# Nanobody mutants against a UPAR/Ly6 domain-containing protein

The target is a UPAR/Ly6 domain-containing protein from Anabas testudineus.

Target sequence: MKTVILALLVLLVVNQSEGLRCRCGGKKICSSPIETCTRLADACGSIIITAGSMPSFSRGCVSSRDCMRMNYPGISSCHSCGFDLCN

Starting nanobody, numbered sequentially along the chain: QVQLAETGGGLVQPGGARTLSCAASESIFSIHDMGWYRQAPGKPRELVAEISRGGTTNYGDSLKGRFTISRDNAANTVNLQMNNLAPEDTALYYCNAKGWRDGSFQFYWGQGTQVTVSS

Structure prediction before any mutation:
């Protein structure tokens, strides 16, 4: 009885200890198609640079605050979200 | 705070030429794509030119042929040569640096340098 409850509590703690997981790709050079964010990156982001003749797409861990500062009409957009693999 | 320092703005006559320069720290310059954007009053900011770390260039659609971007890796500067300037080129010109670093995307602007083409 108590051993099963303790095992469930350990599983819950382990699952909560991992950082946010985000898809990584596009123009960003990634070691894996999924990356775990550092504590400085609180969101998953998708970034489109639309300016000029060669638009680019990338995605990965971002700061949500920095992402909000990257929205310039006709130049760039950043969308962020706060749950695993939401990008 | 990251600093991008633009120089070279000022008043120029129609048909004239001007070179803008943007200095950045080595840590910014060596990792980021560098570029120039401009914003005229009442208009959105638009790409003028950008150059990757590897030297690949990208120009705004209406500006090809008159403007040339280059990078000087020894001086940590990116330069914009502007030729045959016209009144419609009057704008605040911004240096830009962007790229992935330290597990996040970085996107920096300078304060801008004014170029005014007299009518």
């Amino acid at each position: 009885m108590k051993t099963v409850i303790l095992a469930l509590l350990v599983l819950l703690v382990v699952n909560q200890s991992e950082g946010l997981r985000c898809r990584c790709g596009g123009k960003k050079i990634c070691s894996s198609p999924i990356e775990t964010c550092t504590r400085l990156a609180d969101a998953c982001g998708s970034i489109i640079i639309t300016a000029g003749s060669m638009p680019s797409f990338s995605r990965g861990c971002v700061s949500s605050r920095d992402c909000m500062r990257m929205n310039y009409p006709g130049i760039s957009s950043c969308h962020s979200c706060g749950f695993d693999l939401c990008n | 705070q990251v600093q991008l320092a633009e120089t070279g703005g000022g008043l120029v006559q129609p048909g004239g030429a001007r070179t803008l320069s943007c200095a950045a720290s080595e840590s910014i310059f060596s990792i980021h794509d560098m570029g120039w954007y401009r914003q005229a009053p009442g208009k959105p900011r638009e790409l003028v030119a950008e150059i990757s770390r590897g030297g690949t260039t990208n120009y705004g659609d209406s500006l090809k042929g008159r403007f040339t971007i280059s990078r000087d890796n020894a001086a940590n500067t990116v330069n914009l040569q502007m030729n045959n300037l016209a009144p419609e080129d009057t704008a605040l010109y911004y240096c830009n640096a962007k790229g992935w670093r330290d597990g996040s995307f970085q996107f920096y602007w300078g304060q801008g340098t004014q170029v005014t083409v007299s009518s």

All structures and changes in binding described here are computed predictions, not measurements.

## CDR2 positions 56 and 57

The first mutant carries T57R, at a CDR2 threonine with no lasting contact with the target. Predicted binding is essentially unchanged, and the starting nanobody remains the template. Despite its length and charge, the arginine finds no steady partner either.

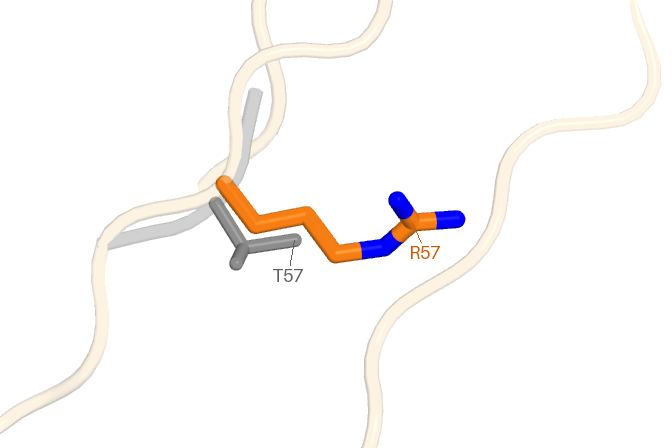
T57R, with no target residue near enough to draw; close-ups show the old side chain in gray, the new one in orange and target residues in blue. Throughout, dashed lines are the polar contacts of just the one model drawn; a bond that most other predictions lack is treated as absent in the text.

T56Q changes the neighbouring threonine, which also stays clear of the target. The modelled interface is about as good as before, so the mutation is not kept. Glutamine forms no stable contact, suggesting that this position contributes little.

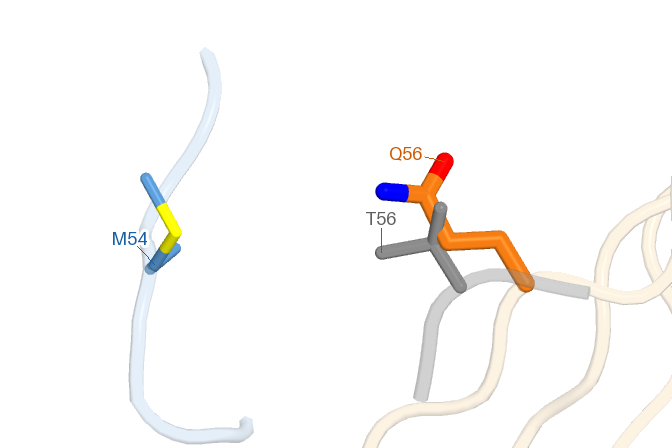
T56Q, shown with target M54.

## CDR3 and its surroundings

S104T alters a CDR3 serine that only grazes target C61, V62 and S63. The modelled interface improves, and this mutant becomes the template. T104 forms a hydrogen bond to the backbone of target S63. Threonine keeps the hydroxyl and adds a methyl group, which may hold that hydroxyl in a better orientation for bonding.

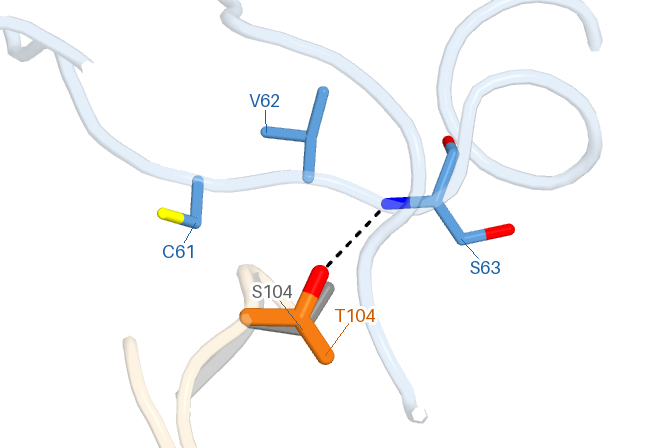
S104T, shown with target C61, V62 and S63.

W100I replaces a CDR3 tryptophan that lies against target K28, I47, S58, R59, G60 and V62 and forms a hydrogen bond to S58. This is expected to hurt binding severely, and the template stands. The mutant cannot be placed reliably on the target. Isoleucine is hydrophobic too, but probably cannot cover the stretch of strand spanned by the indole ring, and its side chain cannot hydrogen-bond.

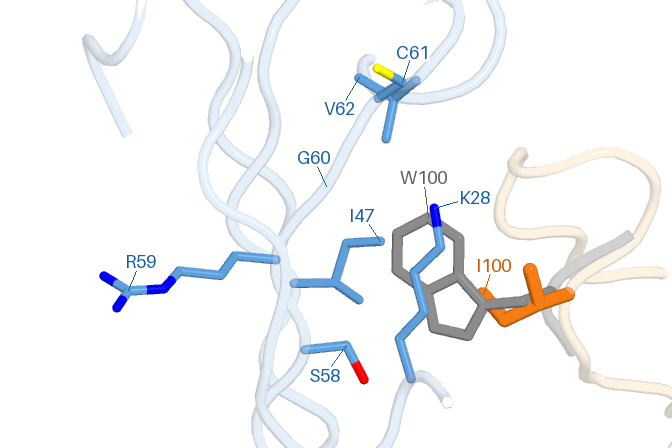
W100I, shown with target K28, I47 and the stretch from S58 to V62.

The next mutant combines N58H, F105L and F107Y. In CDR2, N58 rests on target G52 and forms hydrogen bonds to S53, including its backbone. In CDR3, F105 contacts target I47 and M70, while F107 contacts M70, Y72 and S76. The modelled interface deteriorates sharply, and all three mutations are discarded. No dependable binding geometry emerges, and this mutant alone cannot show which change is responsible.

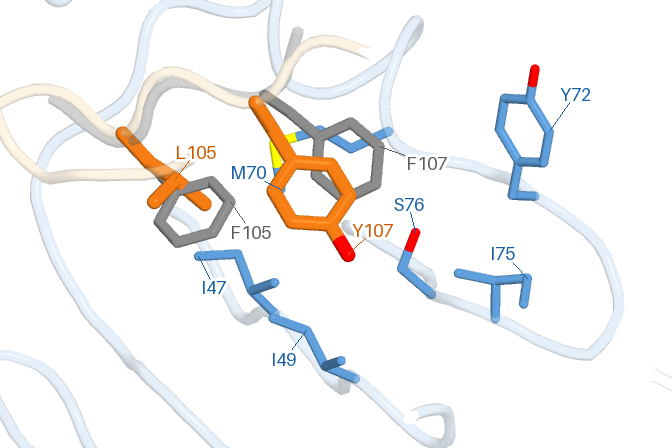
F107Y and F105L, shown with target I47, I49, M70, Y72, I75 and S76.

F105L is then made alone, exchanging the ring that meets target I47 and M70 for a branched aliphatic group. Predicted binding again falls steeply, and the template is retained. The nanobody's position on the target is once more uncertain, so F105L would be enough to account for the triple mutant's result. These nonpolar target residues seem to need the flat phenyl ring, beyond simple hydrophobicity.

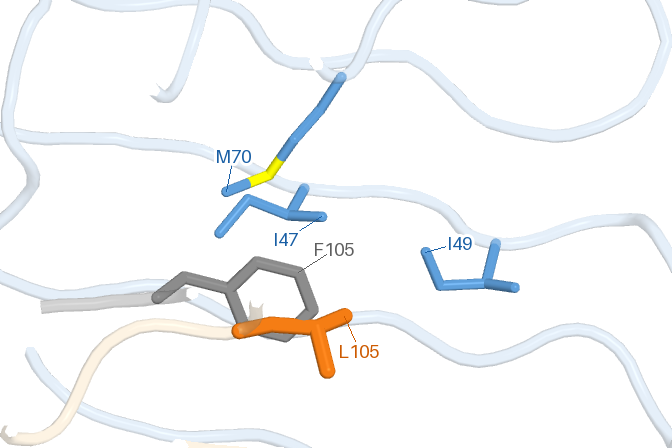
F105L, shown with target I47, I49 and M70.

D102N and F105N come together, the first at a CDR3 aspartate that brushes target T38 and L40, the second at the ring against target I47 and M70. The pair is expected to hurt greatly and is dropped. No reliable complex is obtained. A small polar amide is a poor match for isoleucine and methionine, making F105N the likelier cause, although the two effects are not separated.

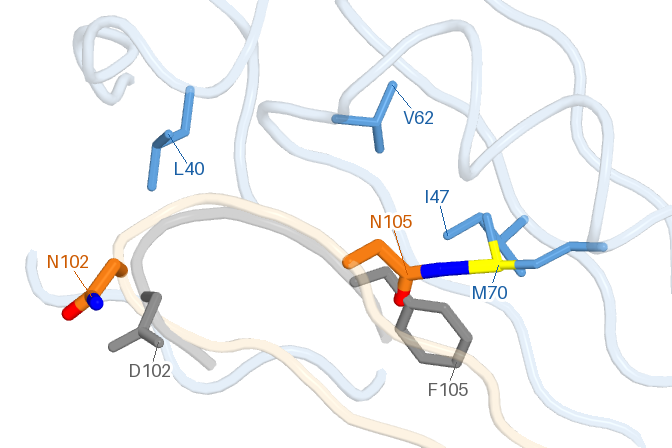
F105N and D102N, shown with target L40, I47, V62 and M70.

Another mutant pairs D102S with T104F, changing both the light contact with target T38 and L40 and the hydrogen bond to the target S63 backbone. The modelled interface deteriorates, leaving the template as it is. S102 has no steady contact, and F104 settles against target L40 and A41 without the hydrogen bond. The new nonpolar contact may not repay the lost bond, but D102S could also contribute.

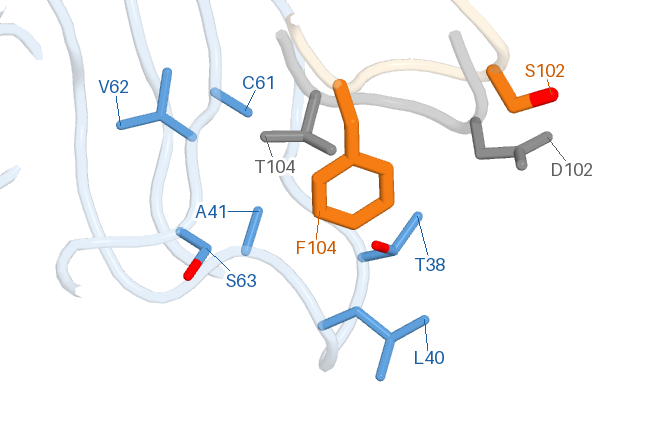
T104F and D102S, shown with target T38, L40, A41, C61, V62 and S63.

K98V and D102V introduce valines into CDR3, where K98 lies along target I49 and D102 skims target T38 and L40. Together they are expected to hurt, and neither is carried forward. V98 scarcely reaches I49, V102 only brushes T38, and the nanobody's N58 loses its hydrogen bond to the target S53 backbone. Lysine's long hydrocarbon stem may supply reach that valine lacks, though the loss cannot be assigned to one mutation.

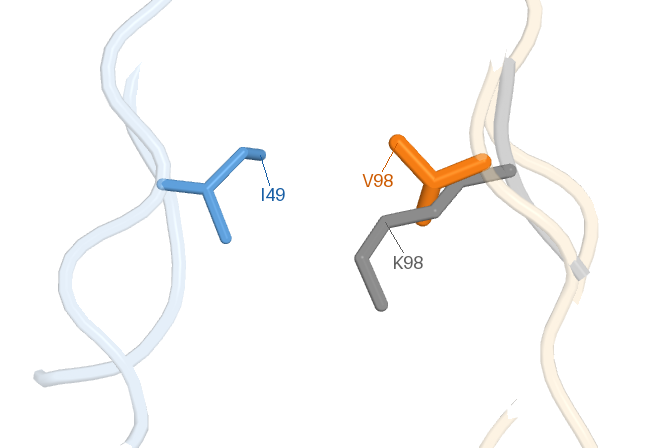
K98V, shown with target I49.

## The target's G52–S53 loop and the surface around I49 and M70

N58D, D102E and F107W are introduced together. In the template, N58 contacts target G52 and hydrogen-bonds to S53, D102 is at the margin of target T38 and L40, and F107 meets target M70, Y72 and S76. The modelled interface improves, and all three mutations enter the template. D58 keeps the hydrogen bonds and fits more closely against S53, while E102 remains marginal. W107 retains the phenylalanine's partners and extends to target I49 and I75. Wider nonpolar coverage is a plausible source of the gain, but no mutation is isolated.

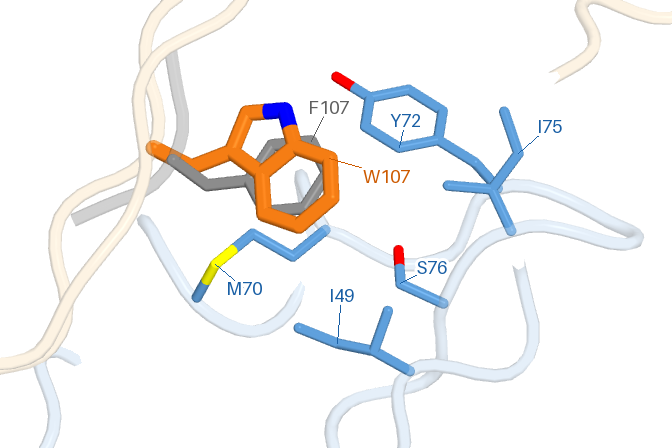
F107W, shown with target I49, M70, Y72, I75 and S76.

F105M puts a flexible, sulfur-containing chain in place of the ring contacting target I47 and M70. A large loss of binding is predicted, so F105 stays. Methionine reaches the same target residues, and the contacts alone therefore do not explain the result. As with leucine, the flatness and rigidity of phenylalanine may be what is missing.

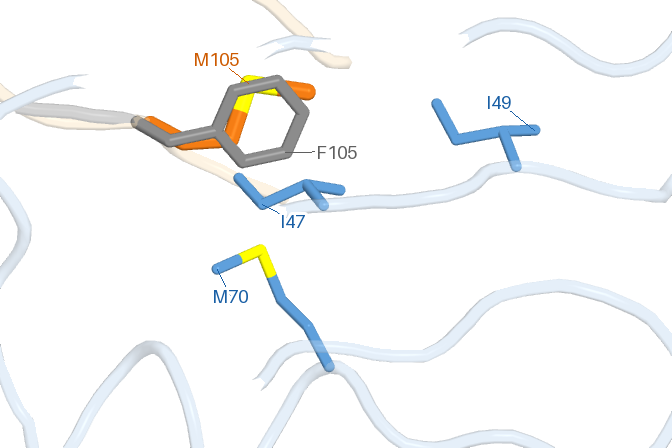
F105M, shown with target I47, I49 and M70.

D58S shortens the CDR2 residue that sits against target G52 and S53 and hydrogen-bonds to the latter. This mutation is expected to hurt and is not adopted. S58 makes only glancing contact with the loop, and the hydrogen bonds disappear. Serine is polar, but apparently too short to do what asparagine and aspartate both do here.

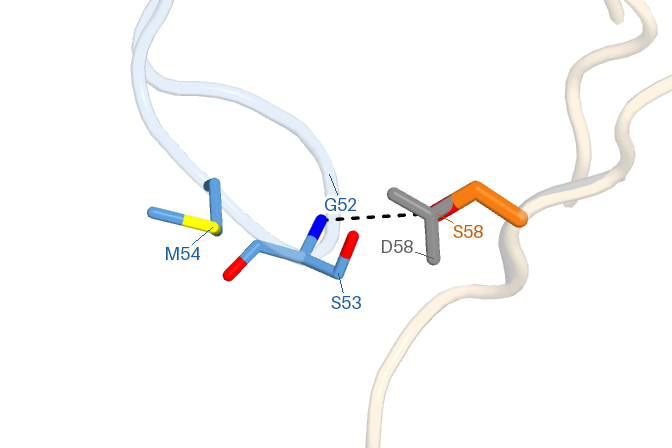
D58S, shown with target G52, S53 and M54.

K98D reverses the charge of the residue lying along target I49. The modelled interface deteriorates markedly, and the template keeps its lysine. D98 makes only faint contact with target K27 and I49, while the nanobody's D33 regains a salt bridge to K27 that was present in the starting complex. Like valine, aspartate is short, and it also brings a carboxylate close to a nonpolar side chain. The salt bridge evidently does not compensate.

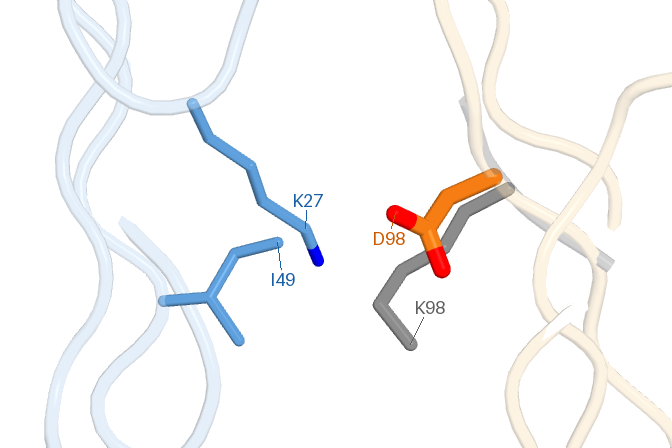
K98D, shown with target K27 and I49.

W107A removes the ring system that covers target I49, M70, Y72, I75 and S76. Predicted binding is much weaker, and the mutation is rejected. Only a light touch on M70 remains. This single change supports the idea that covering this largely hydrophobic patch is a major part of the interface.

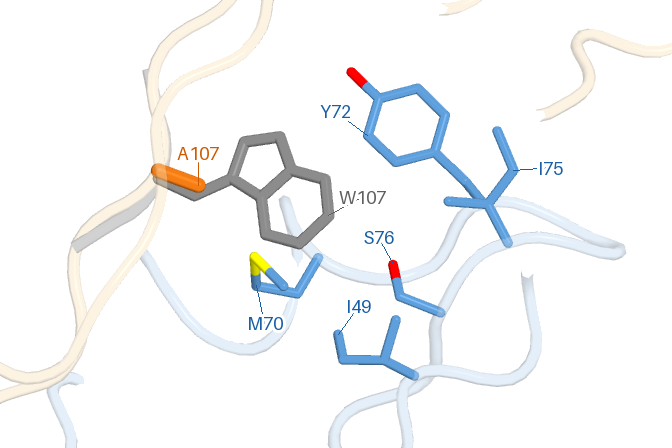
W107A, shown with target I49, M70, Y72, I75 and S76.

D58G and F105Y change the residue hydrogen-bonded to target S53 and the ring against target I47 and M70. The combination is expected to hurt substantially, and the template is unchanged. G58 loses steady contact with the target, Y105 keeps the phenylalanine's partners, and the nanobody's D33 again pairs with target K27. Given the result with serine, removing the side chain at position 58 probably costs something. Whether the tyrosine hydroxyl adds to the penalty is unresolved.

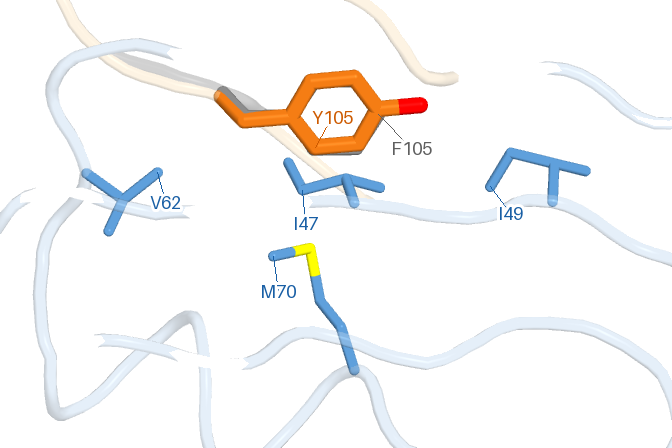
F105Y, shown with target I47, I49, V62 and M70.

## CDR1 and the CDR3 loop

H32P changes a CDR1 histidine with no lasting target contact, while E102D restores the original aspartate at the position skimming target T38 and L40. The modelled interface improves greatly, and this mutant becomes the template. P32 has no steady contact and D102 touches the same residues just as lightly, so the contacts offer no explanation. Proline restricts the backbone and might steady CDR1 in a useful conformation, but its effect cannot be separated from that of E102D.

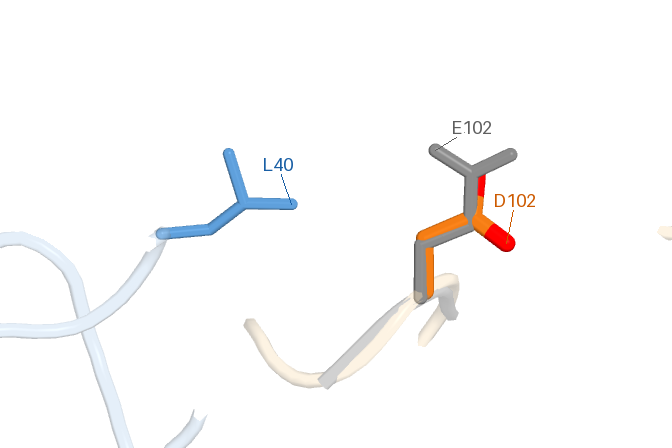
E102D, shown with target L40.

T104I and W107V replace the threonine bonded to the target S63 backbone and the tryptophan spread over target I49, M70, Y72, I75 and S76. Together they are expected to hurt, and both are set aside. I104 trades the hydrogen bond for contact with target L40, A41 and V62, and V107 retains only M70. The backbone of the nanobody's G103 gains a hydrogen bond to target K28. These new interactions may soften the losses, but do not appear to offset them.

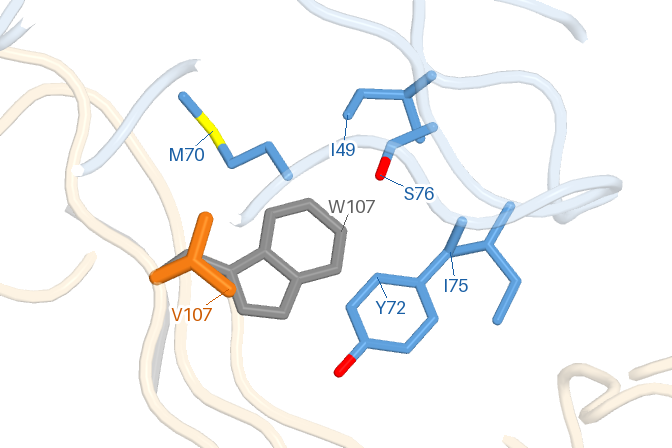
W107V, shown with target I49, M70, Y72, I75 and S76.

W100H, T104I and W107I alter the tryptophan on target K28, I47 and the S58–V62 strand, the threonine bonded to target S63, and the tryptophan on the patch around target M70. The modelled interface deteriorates severely, so the template is kept. H100 holds only K28, I104 contacts target L40 and A41, and I107 holds only M70. The nanobody's G103 backbone bonds to target K28 and its framework W109 gains contact with target I75, probably small returns for giving up both large rings and their reach.

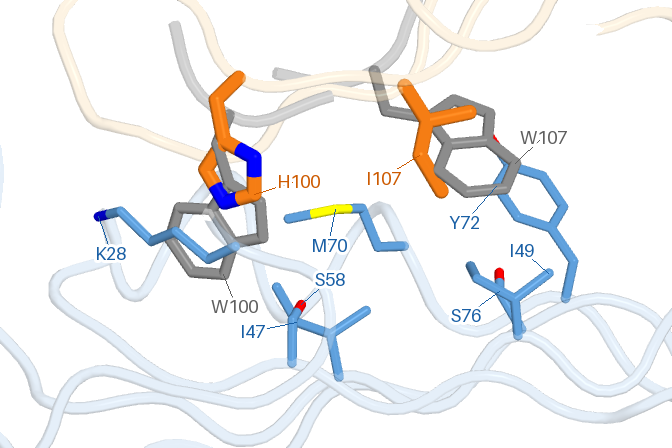
W100H and W107I, shown with target K28, I47, I49, S58, M70, Y72 and S76.

W100V and G103W remove the tryptophan from the target's S58–V62 strand and add one at a CDR3 glycine that grazes target T38, A41 and C61. This is expected to hurt badly, and neither mutation is retained. The mutant has no trustworthy placement on the target. Valine probably falls short at position 100 as isoleucine does, and a bulky residue at 103 may also crowd or distort the loop.

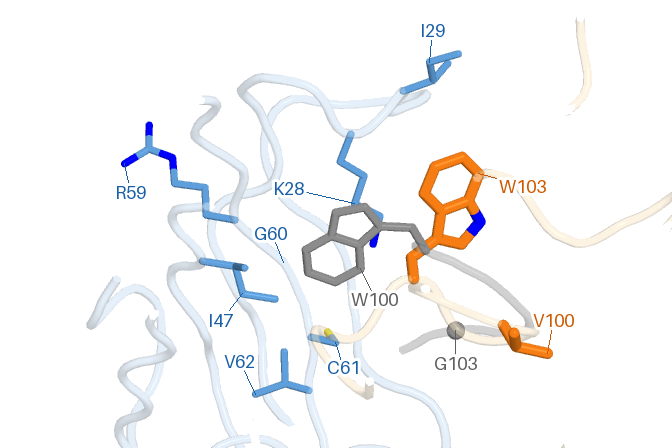
W100V and G103W, with the mutant laid onto the template's pose, shown with target K28, I29, I47 and R59 to V62.

## The complex and the target's preferences

The best design carries H32P, N58D, S104T and F107W, with position 102 back at its original aspartate. It is predicted to bind far better than the starting nanobody, and its interface is modelled with confidence.

Final sequence: QVQLAETGGGLVQPGGARTLSCAASESIFSIPDMGWYRQAPGKPRELVAEISRGGTTDYGDSLKGRFTISRDNAANTVNLQMNNLAPEDTALYYCNAKGWRDGTFQWYWGQGTQVTVSS

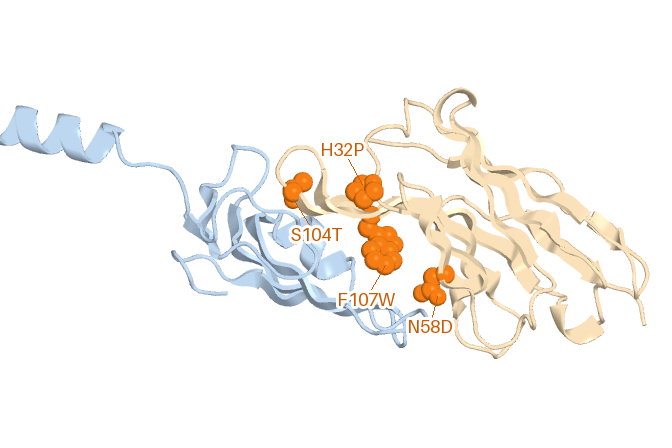
The whole final complex, with the target in pale blue, the nanobody in pale orange and the side chains that differ from the start as orange spheres.

The predictions favor a CDR3 that lays large aromatic side chains across the target's strands and adjoining loops. Position 100 calls for tryptophan, covering target K28, I47, S58–G60 and V62 and hydrogen-bonding to S58. Position 105 calls for phenylalanine against target I47 and M70, where neither leucine nor methionine substitutes. Position 107 suits a large ring, with tryptophan reaching target I49, M70, Y72, I75 and S76. The long side chain of K98 adds contact with target I49.

Around this core, the models favor polar residues that reach specific partners: threonine at 104 for the target S63 backbone, and aspartate or asparagine at 58 for target S53. The framework, which is not varied, completes the surface with Y37, R45 and L47 against target A51 or I75, and W109 hydrogen-bonded to target Y72. P32 with D102 is favored as a pair, for reasons the contacts do not reveal, whereas the changes tried at 56 and 57 make little difference.

The predictions argue against replacing the CDR3 rings with smaller or aliphatic groups, shortening the side chains at 58 or 98, or placing an acid beside target I49. Mutants that exchange the hydroxyl at 104 for hydrophobic bulk also fare worse, though always alongside other mutations.